An aspartate on a strand of CyaY, a bacterial iron-sulfur cluster assembly protein, lies at the center of this site, with glutamates all around it. CyaY is the target, and the binder is a nanobody. Every structure and outcome here comes from computation, and none from experiment.

Target sequence: MEESAFNALAETELDRIEAALEACGAEMDIEPKPGGILELEFENGSKVIINRHSAAREIWVAARSGGFHFRPEGGGWVAGRDGTELYALLTRVVSEQSGESVVVKPVSG

Starting nanobody: QLQLVESGGGLVQAGGSMRLSCAASRNVLNMIVGWHRQAPGKQRELVAKIRKTKTDYADSVKGRFTISRDNTKNTVYLQMNSLKVEDTAVYYCAAERRIRKDVYWGQGTQVTVSS

Numbering runs sequentially along each chain, without an antibody scheme. The central aspartate is target Asp29, to which the binder's CDR3 loop makes backbone hydrogen bonds through Arg98, Ile99 and Arg100. Around it, binder Arg51 and Arg98 form salt bridges with target Glu27, binder Arg26 and Arg97 with target Glu31, and binder Arg100 with target Glu41. CDR1 also reaches target Glu22 on a neighboring helix. All substitutions are in the binder, each made on the best design so far, which at first is the starting nanobody.

## Design 1: p.Asn27Tyr and p.Arg100Leu

Asn27 in CDR1 rests against target Glu22, while Arg100 pairs with target Glu41 but lies near the target's positive Lys47. With both substitutions, the binder's predicted hold on the target is essentially unchanged, and neither is kept.

Tyr27 spreads over target Glu18, Ala19 and Glu22. Leu100 keeps the backbone bond but sheds both the salt bridge and the repulsion. Elsewhere, binder Leu29 gains a backbone bond to target Glu22, and binder Arg98 pairs with target Glu43. Gains and losses may cancel.

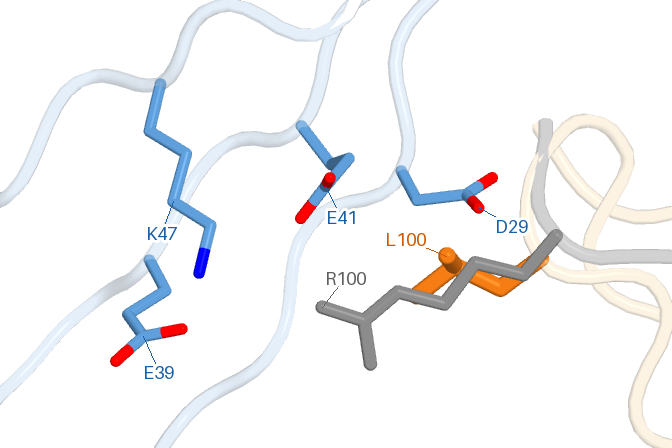
The p.Arg100Leu substitution, with the old side chain gray, the new one orange, and target Asp29, Glu39, Glu41 and Lys47 blue. These views use one predicted model apiece and draw its polar contacts as dashes; the discussion ignores those that don't recur across predictions.

## Design 2: p.Ile99Ala

Ile99 in CDR3 nestles against target Met28, Asp29, Phe42 and Glu43. Think of p.Ile99Ala as a large downgrade to predicted binding. The variant cannot be placed reliably on the target, so its contacts are unknown. Alanine's methyl group probably leaves much of isoleucine's space unfilled.

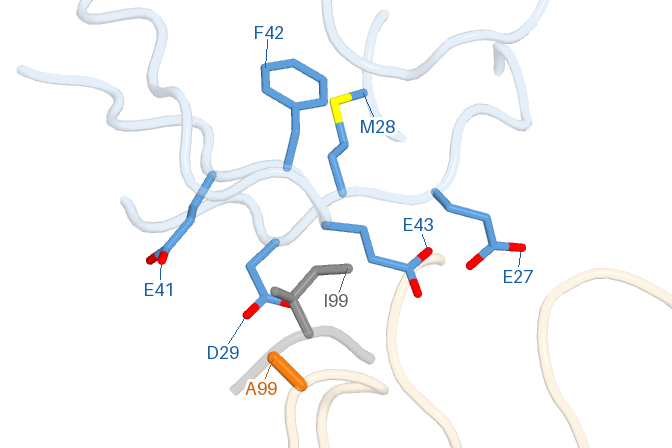
The p.Ile99Ala variant laid onto the earlier pose, beside target Met28, Asp29 and Phe42.

## Design 3: p.Ile99Tyr and p.Arg100Ser

Both original residues bond to target Asp29, with Ile99 also touching target Phe42 and Arg100 pairing with target Glu41. For the binder carrying these substitutions, predicted association is disfavored relative to the best design so far. No dependable arrangement emerges. Tyrosine may be too bulky, and serine cannot form a salt bridge, but their effects cannot be separated.

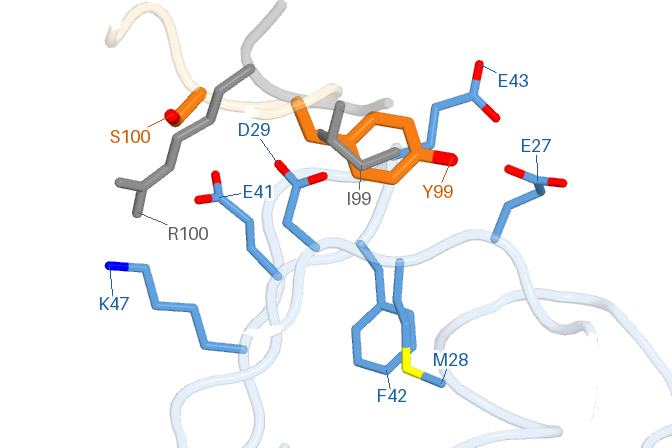
Substitutions p.Ile99Tyr and p.Arg100Ser near target Asp29, Glu41 and Phe42.

## Design 4: p.Asn27Lys and p.Arg100Lys

Asn27 touches only target Glu22, and Arg100 sits near both Glu41 and Lys47 of the target. The pair is predicted to leave the binder binding more tightly, and this becomes the best design so far.

Lys27 lies along target Glu18, Ala19 and Glu22, bringing positive charge to an acidic helix. Lys100 retains the bonds to target Asp29 and Glu41 without the close approach to Lys47. Either change could account for the gain.

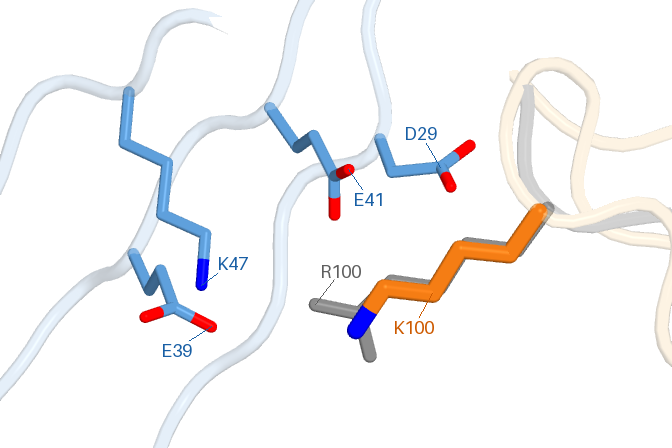
The p.Arg100Lys substitution beside target Asp29, Glu41 and Lys47.

## Design 5: p.Asn30Tyr

In the best design so far, Asn30 of CDR1 makes a backbone hydrogen bond to target Glu22 and also bonds to the backbone of target Ala26. Under p.Asn30Tyr, predicted affinity goes down sharply, and the binder's placement becomes uncertain. In this setting, a large ring may not fit where the small amide meets the target's main chain.

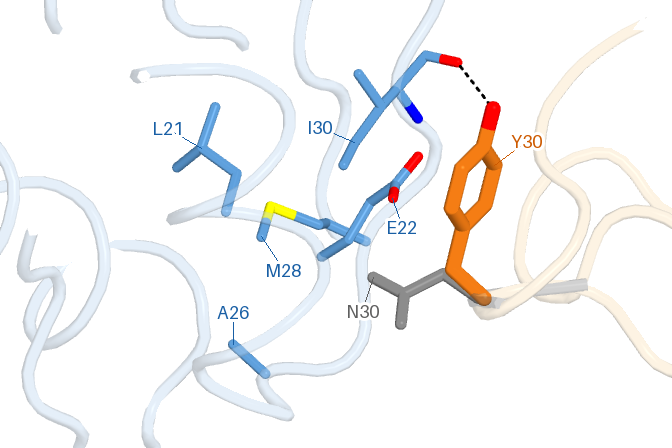
The p.Asn30Tyr substitution among target Glu22, Ala26 and Met28.

## Design 6: p.Ile99Glu

Ile99 now contacts target Met28, Asp29, Glu41, Phe42 and Glu43. With p.Ile99Glu, the modelled hold on the target loosens greatly. There is no trustworthy structure to inspect, but a carboxylate among acidic neighbors would likely be repelled, and burying it would mean stripping away its water.

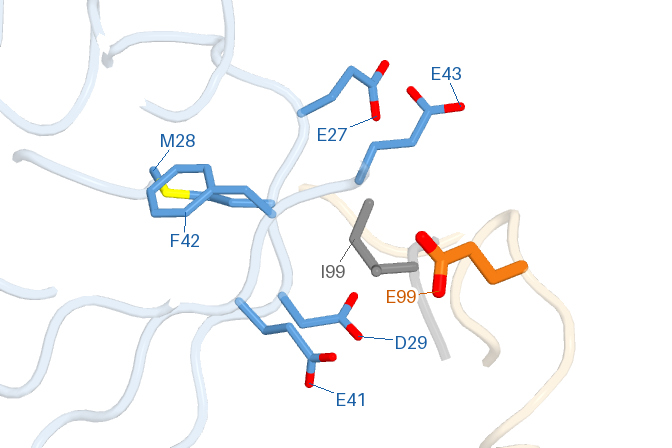
The p.Ile99Glu variant laid onto the earlier pose, near target Asp29, Glu41 and Glu43.

## Design 7: p.Val28Pro and p.Asn30Tyr

Val28 in CDR1 only grazes target Glu22, while Asn30 bonds to target Glu22 and Ala26. Think of this pair as a severe downgrade to computed binding. The complex is too uncertain to read. Proline may restrict the loop, but the tyrosine alone already causes a large loss, so proline's share is unknown.

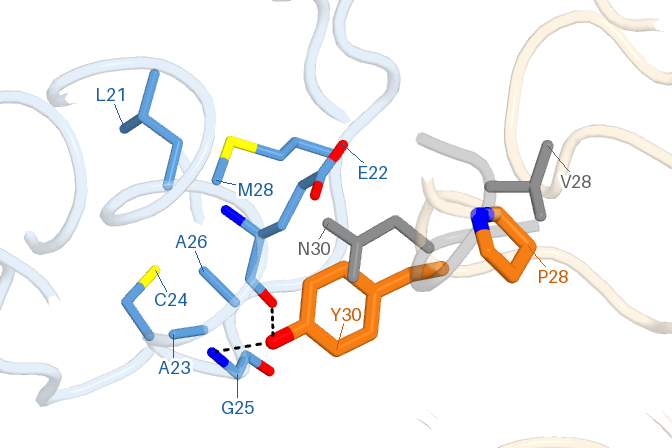
Substitutions p.Val28Pro and p.Asn30Tyr near target Glu22, Gly25 and Ala26.

## Design 8: p.Leu29Tyr

Leu29 in CDR1 leans on target Glu22 and makes a backbone hydrogen bond to it. For the binder carrying p.Leu29Tyr, modelled association is disfavored relative to the best design so far. Tyr29 still touches that glutamate but loses the bond, perhaps because accommodating the hydroxyl-bearing ring shifts the loop.

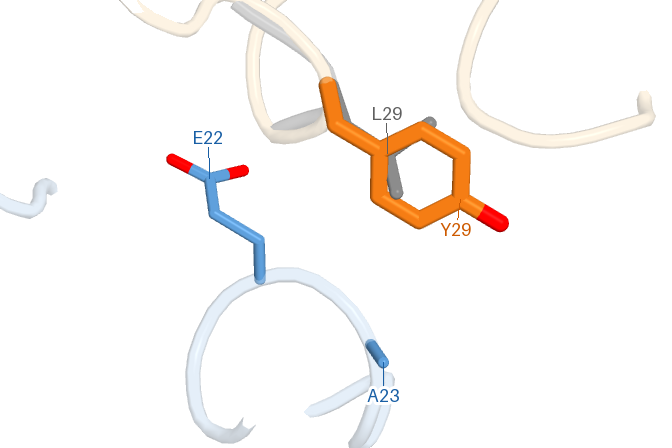
The p.Leu29Tyr substitution beside target Glu22 and Ala23.

## Design 9: p.Lys27His and p.Ile99Lys

Lys27 covers target Glu18, Ala19 and Glu22, and Ile99 occupies the patch around target Met28 and Phe42. These substitutions are expected to leave the binder binding far less tightly, and they yield no credible docked structure. Histidine is mostly uncharged, while lysine puts a charge where nonpolar packing seems preferred. Either could contribute.

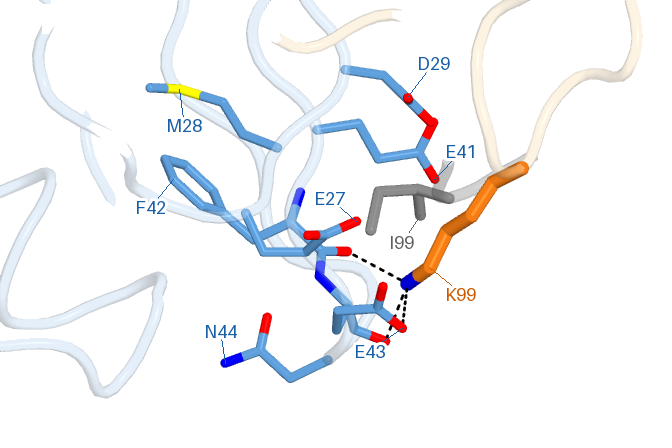
The p.Ile99Lys substitution near target Met28, Asp29, Phe42 and Glu43.

## Design 10: p.Arg26Tyr and p.Asn30Asp

Arg26 in CDR1 pairs with target Glu31, bonds to the backbone of target Ile30 and rests on target Pro32. Asn30 bonds to target Glu22 and Ala26. Under these substitutions, computed affinity falls steeply.

Tyr26 retains only the proline contact. Asp30 bonds to the backbone of target Ile30 but brings negative charge close to target Asp29. Binder Lys52 also leaves target Glu27's neighbor in the loop, Gly25. The poorer charge match probably outweighs new contacts from binder Arg97 and Arg98 to target Glu31 and Glu43.

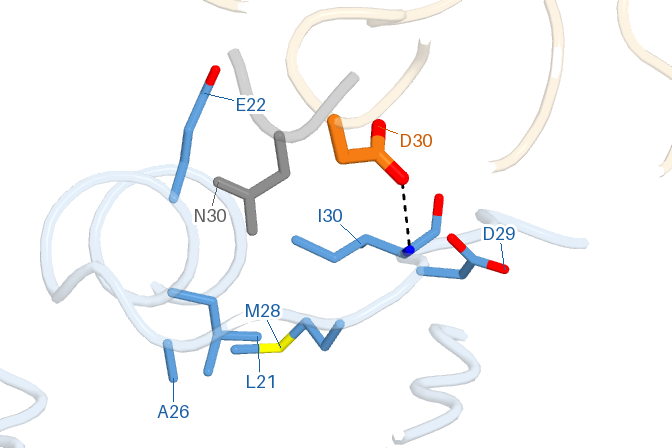
The p.Asn30Asp substitution among target Glu22, Asp29 and Ile30.

## Design 11: p.Tyr104Arg

Tyr104 in CDR3 just brushes target Glu31. With p.Tyr104Arg, the predicted hold is about the same, and the substitution is not kept. Arg104 finds no lasting partner on the target, suggesting that extra positive charge does little at the fringe of the interface.

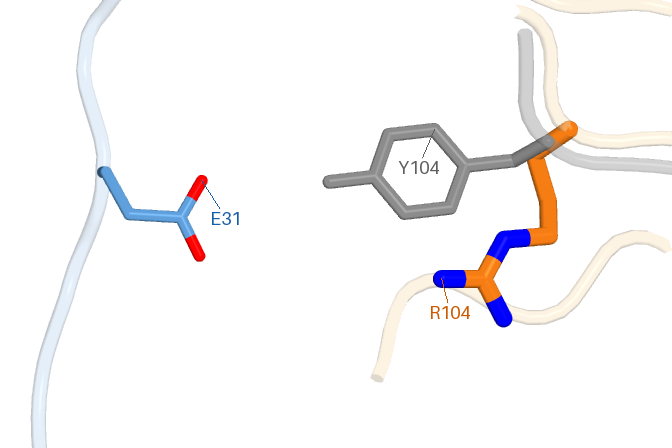
The p.Tyr104Arg substitution with target Glu31.

## Design 12: p.Ile99Leu

Ile99 sits against target Met28, Asp29 and the stretch from Glu41 to Glu43. Think of p.Ile99Leu as a major downgrade to predicted binding. No well-defined binding mode results. Leucine matches isoleucine in size and greasiness but branches one carbon farther out, so shape appears to matter here.

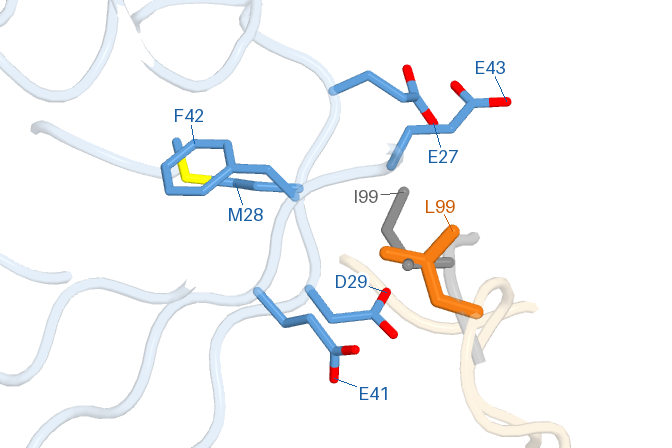
The p.Ile99Leu substitution beside target Met28, Glu41 and Phe42.

## Design 13: p.Asn30Arg and p.Ile99Val

Asn30 bonds to target Glu22 and Ala26, while Ile99 presses against target Met28 and Phe42. For the binder carrying both substitutions, computed association is strongly disfavored relative to the best design so far. Its contacts cannot be assigned. Arginine may crowd CDR1, and valine keeps isoleucine's branching but lacks a carbon; neither effect is isolated.

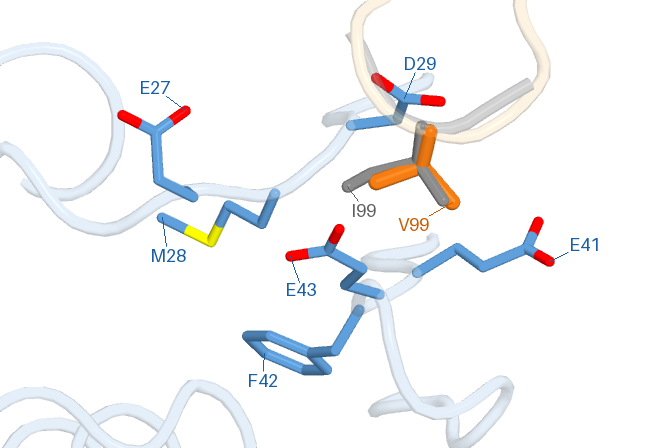
The p.Ile99Val substitution near target Met28, Asp29 and Phe42.

## Design 14: p.Arg97Ser and p.Arg98Lys

In CDR3, Arg97 lies on target Asp29 and pairs with target Glu31, while Arg98 pairs with target Glu27 and bonds to Asp29. The prediction is that these substitutions leave the binder binding less tightly.

Ser97 scarcely reaches target Asp29, and Lys98 keeps only the backbone bond. Binder Lys100 switches from target Glu41 to Glu31, which loses its salt bridge with binder Arg26. A thinner network of charge pairs is the likely cost.

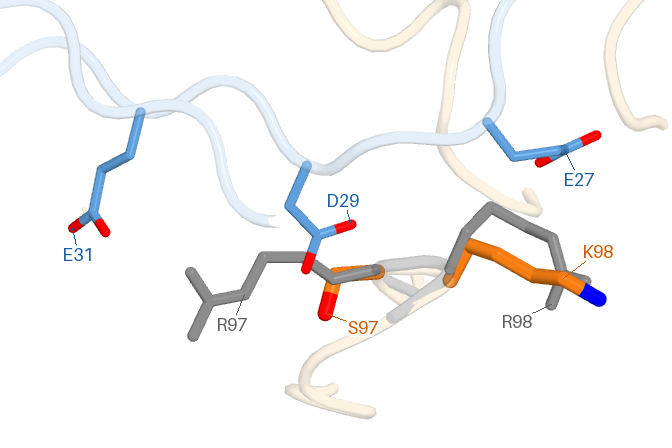
Substitutions p.Arg97Ser and p.Arg98Lys with target Glu27, Asp29 and Glu31.

## Design 15: p.Asn30Trp and p.Ile99Gln

Asn30 supplies hydrogen bonds to target Glu22 and Ala26, and Ile99 supplies packing around target Phe42. Under these substitutions, expected affinity drops a long way, with no convincing placement of the binder. Tryptophan's bulk, glutamine's polarity or both could be responsible.

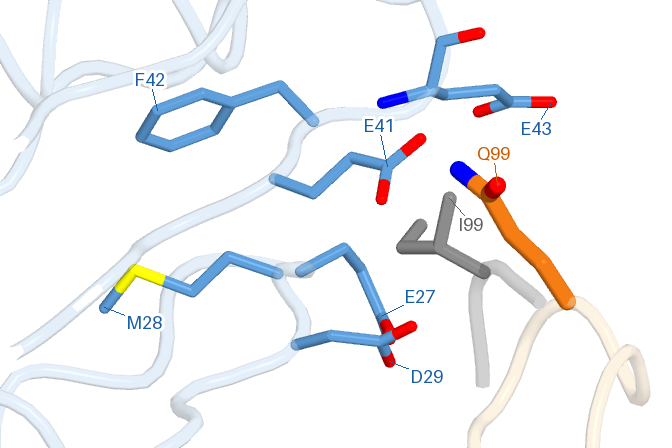
The p.Ile99Gln variant laid onto the earlier pose, beside target Met28, Asp29 and Phe42.

## Design 16: p.Lys27Arg and p.Arg51Pro

Lys27 lies along target Glu18, Ala19 and Glu22 without forming salt bridges, and Arg51 in CDR2 pairs with target Glu27. With these substitutions, the predicted hold tightens, and both are carried forward.

Arg27 forms salt bridges with target Asp15, Glu18 and Glu22. Pro51 has no stable target contact, and binder Lys52 lets go of target Gly25. Arginine's broad guanidinium group plausibly suits carboxylates lined up on one helix face, although the proline may contribute too.

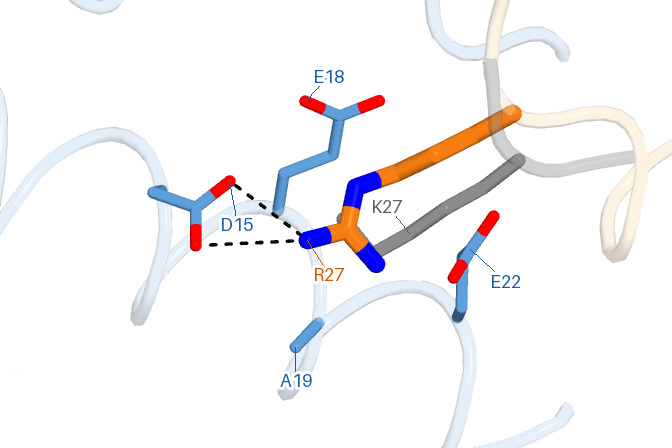
The p.Lys27Arg substitution beside target Asp15, Glu18, Ala19 and Glu22.

## Design 17: p.Asn30Tyr

In the updated best design so far, Asn30 rests against target Ile30 without its earlier hydrogen bonds. Think of p.Asn30Tyr here as a downgrade to modelled binding, though a milder one than in Design 5. Tyr30 touches target Glu22 and Ile30 and bonds to the latter's backbone, while binder Lys52 regains a bond to target Gly25. These added contacts do not explain the loss.

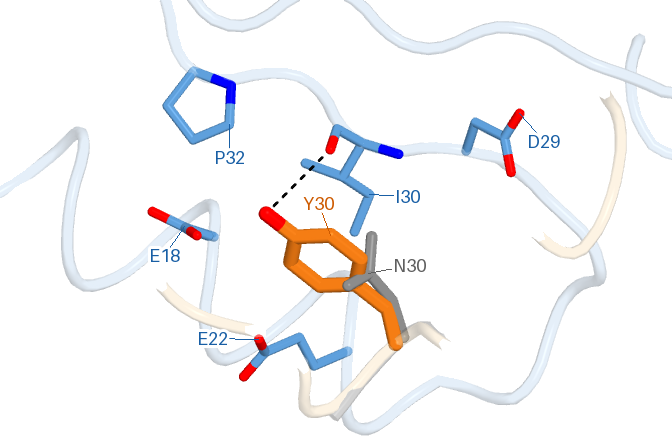
The p.Asn30Tyr substitution among target Glu22, Ile30 and Pro32.

## Design 18: p.Leu29Phe

Leu29 now touches target Glu22 without a hydrogen bond. For the binder carrying p.Leu29Phe, predicted association is favored over the best design so far, and the substitution is kept.

Phe29 maintains the packing, and both it and binder Val28 gain backbone bonds to target Glu22. The ring may seat the loop more favorably. Tyrosine's loss in Design 8 could reflect its hydroxyl or the different residues then at binder positions 27 and 51.

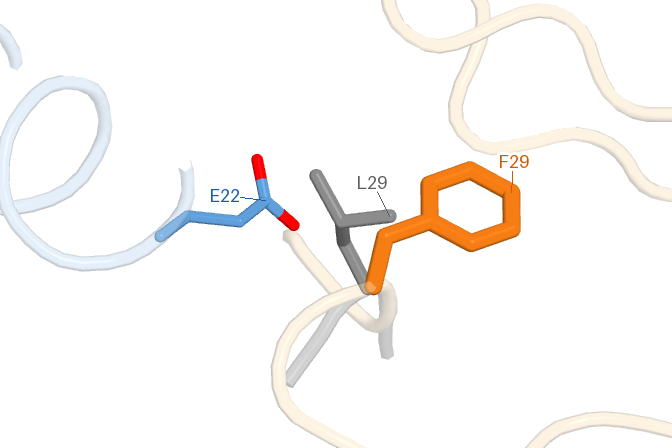
The p.Leu29Phe substitution with target Glu22.

## Design 19: p.Val28Lys and p.Phe29Lys

Val28 and Phe29 both make backbone bonds to target Glu22. Together, these substitutions are predicted to leave the binder binding much less tightly. Both bonds vanish: Lys28 has no persistent contact, Lys29 merely touches the glutamate, and binder Arg26 comes off target Pro32. Loop shape seems to matter more here than added charge.

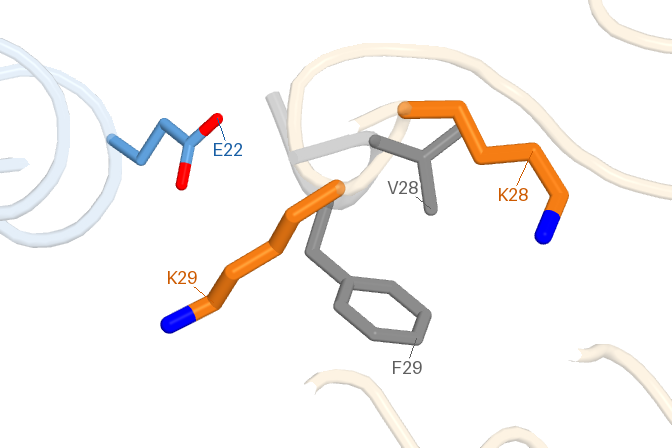
Substitutions p.Val28Lys and p.Phe29Lys with target Glu22.

## What the predictions favor

Design 18 is the best overall, with a confidently modelled interface and far better predicted binding than the start. It carries p.Lys27Arg, following p.Asn27Lys, together with p.Leu29Phe, p.Arg51Pro and p.Arg100Lys.

Final nanobody: QLQLVESGGGLVQAGGSMRLSCAASRRVFNMIVGWHRQAPGKQRELVAKIPKTKTDYADSVKGRFTISRDNTKNTVYLQMNSLKVEDTAVYYCAAERRIKKDVYWGQGTQVTVSS

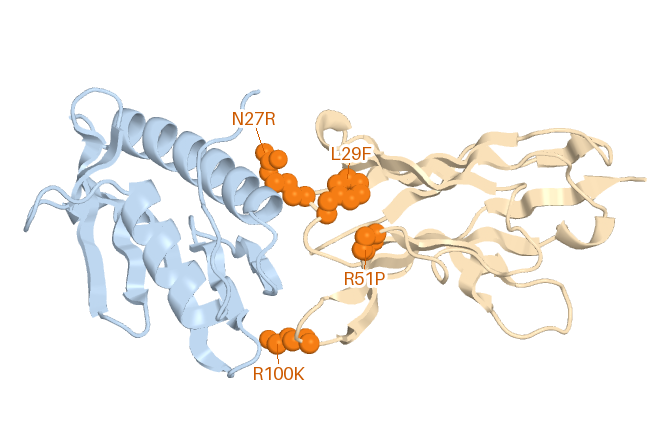
The final complex, with the target pale blue, the binder pale orange, and side chains that differ from the start as orange spheres.

The predictions favor positive side chains that have specific acidic partners. Binder Arg26 and Arg97 meet target Glu31, Arg98 meets target Glu27, and Lys100 meets target Glu41. Binder Arg27 lies along the target helix, where its salt bridge in the final model is to Asp15. The salt bridge from binder position 51 appears dispensable, at least alongside Arg27.

They also favor close fit around the backbone hydrogen bonds, which run from binder positions 98 to 100 to target Asp29 and from binder positions 28 and 29 to target Glu22. In the binder, that means isoleucine at 99, where even leucine fares badly, and valine, phenylalanine and a small, neutral asparagine at 28 to 30. The changes to avoid, on these predictions, are reshaping position 99, placing bulk at 30, bringing acidic side chains near target Asp29, and putting lysines at 28 and 29 simply because the target is acidic.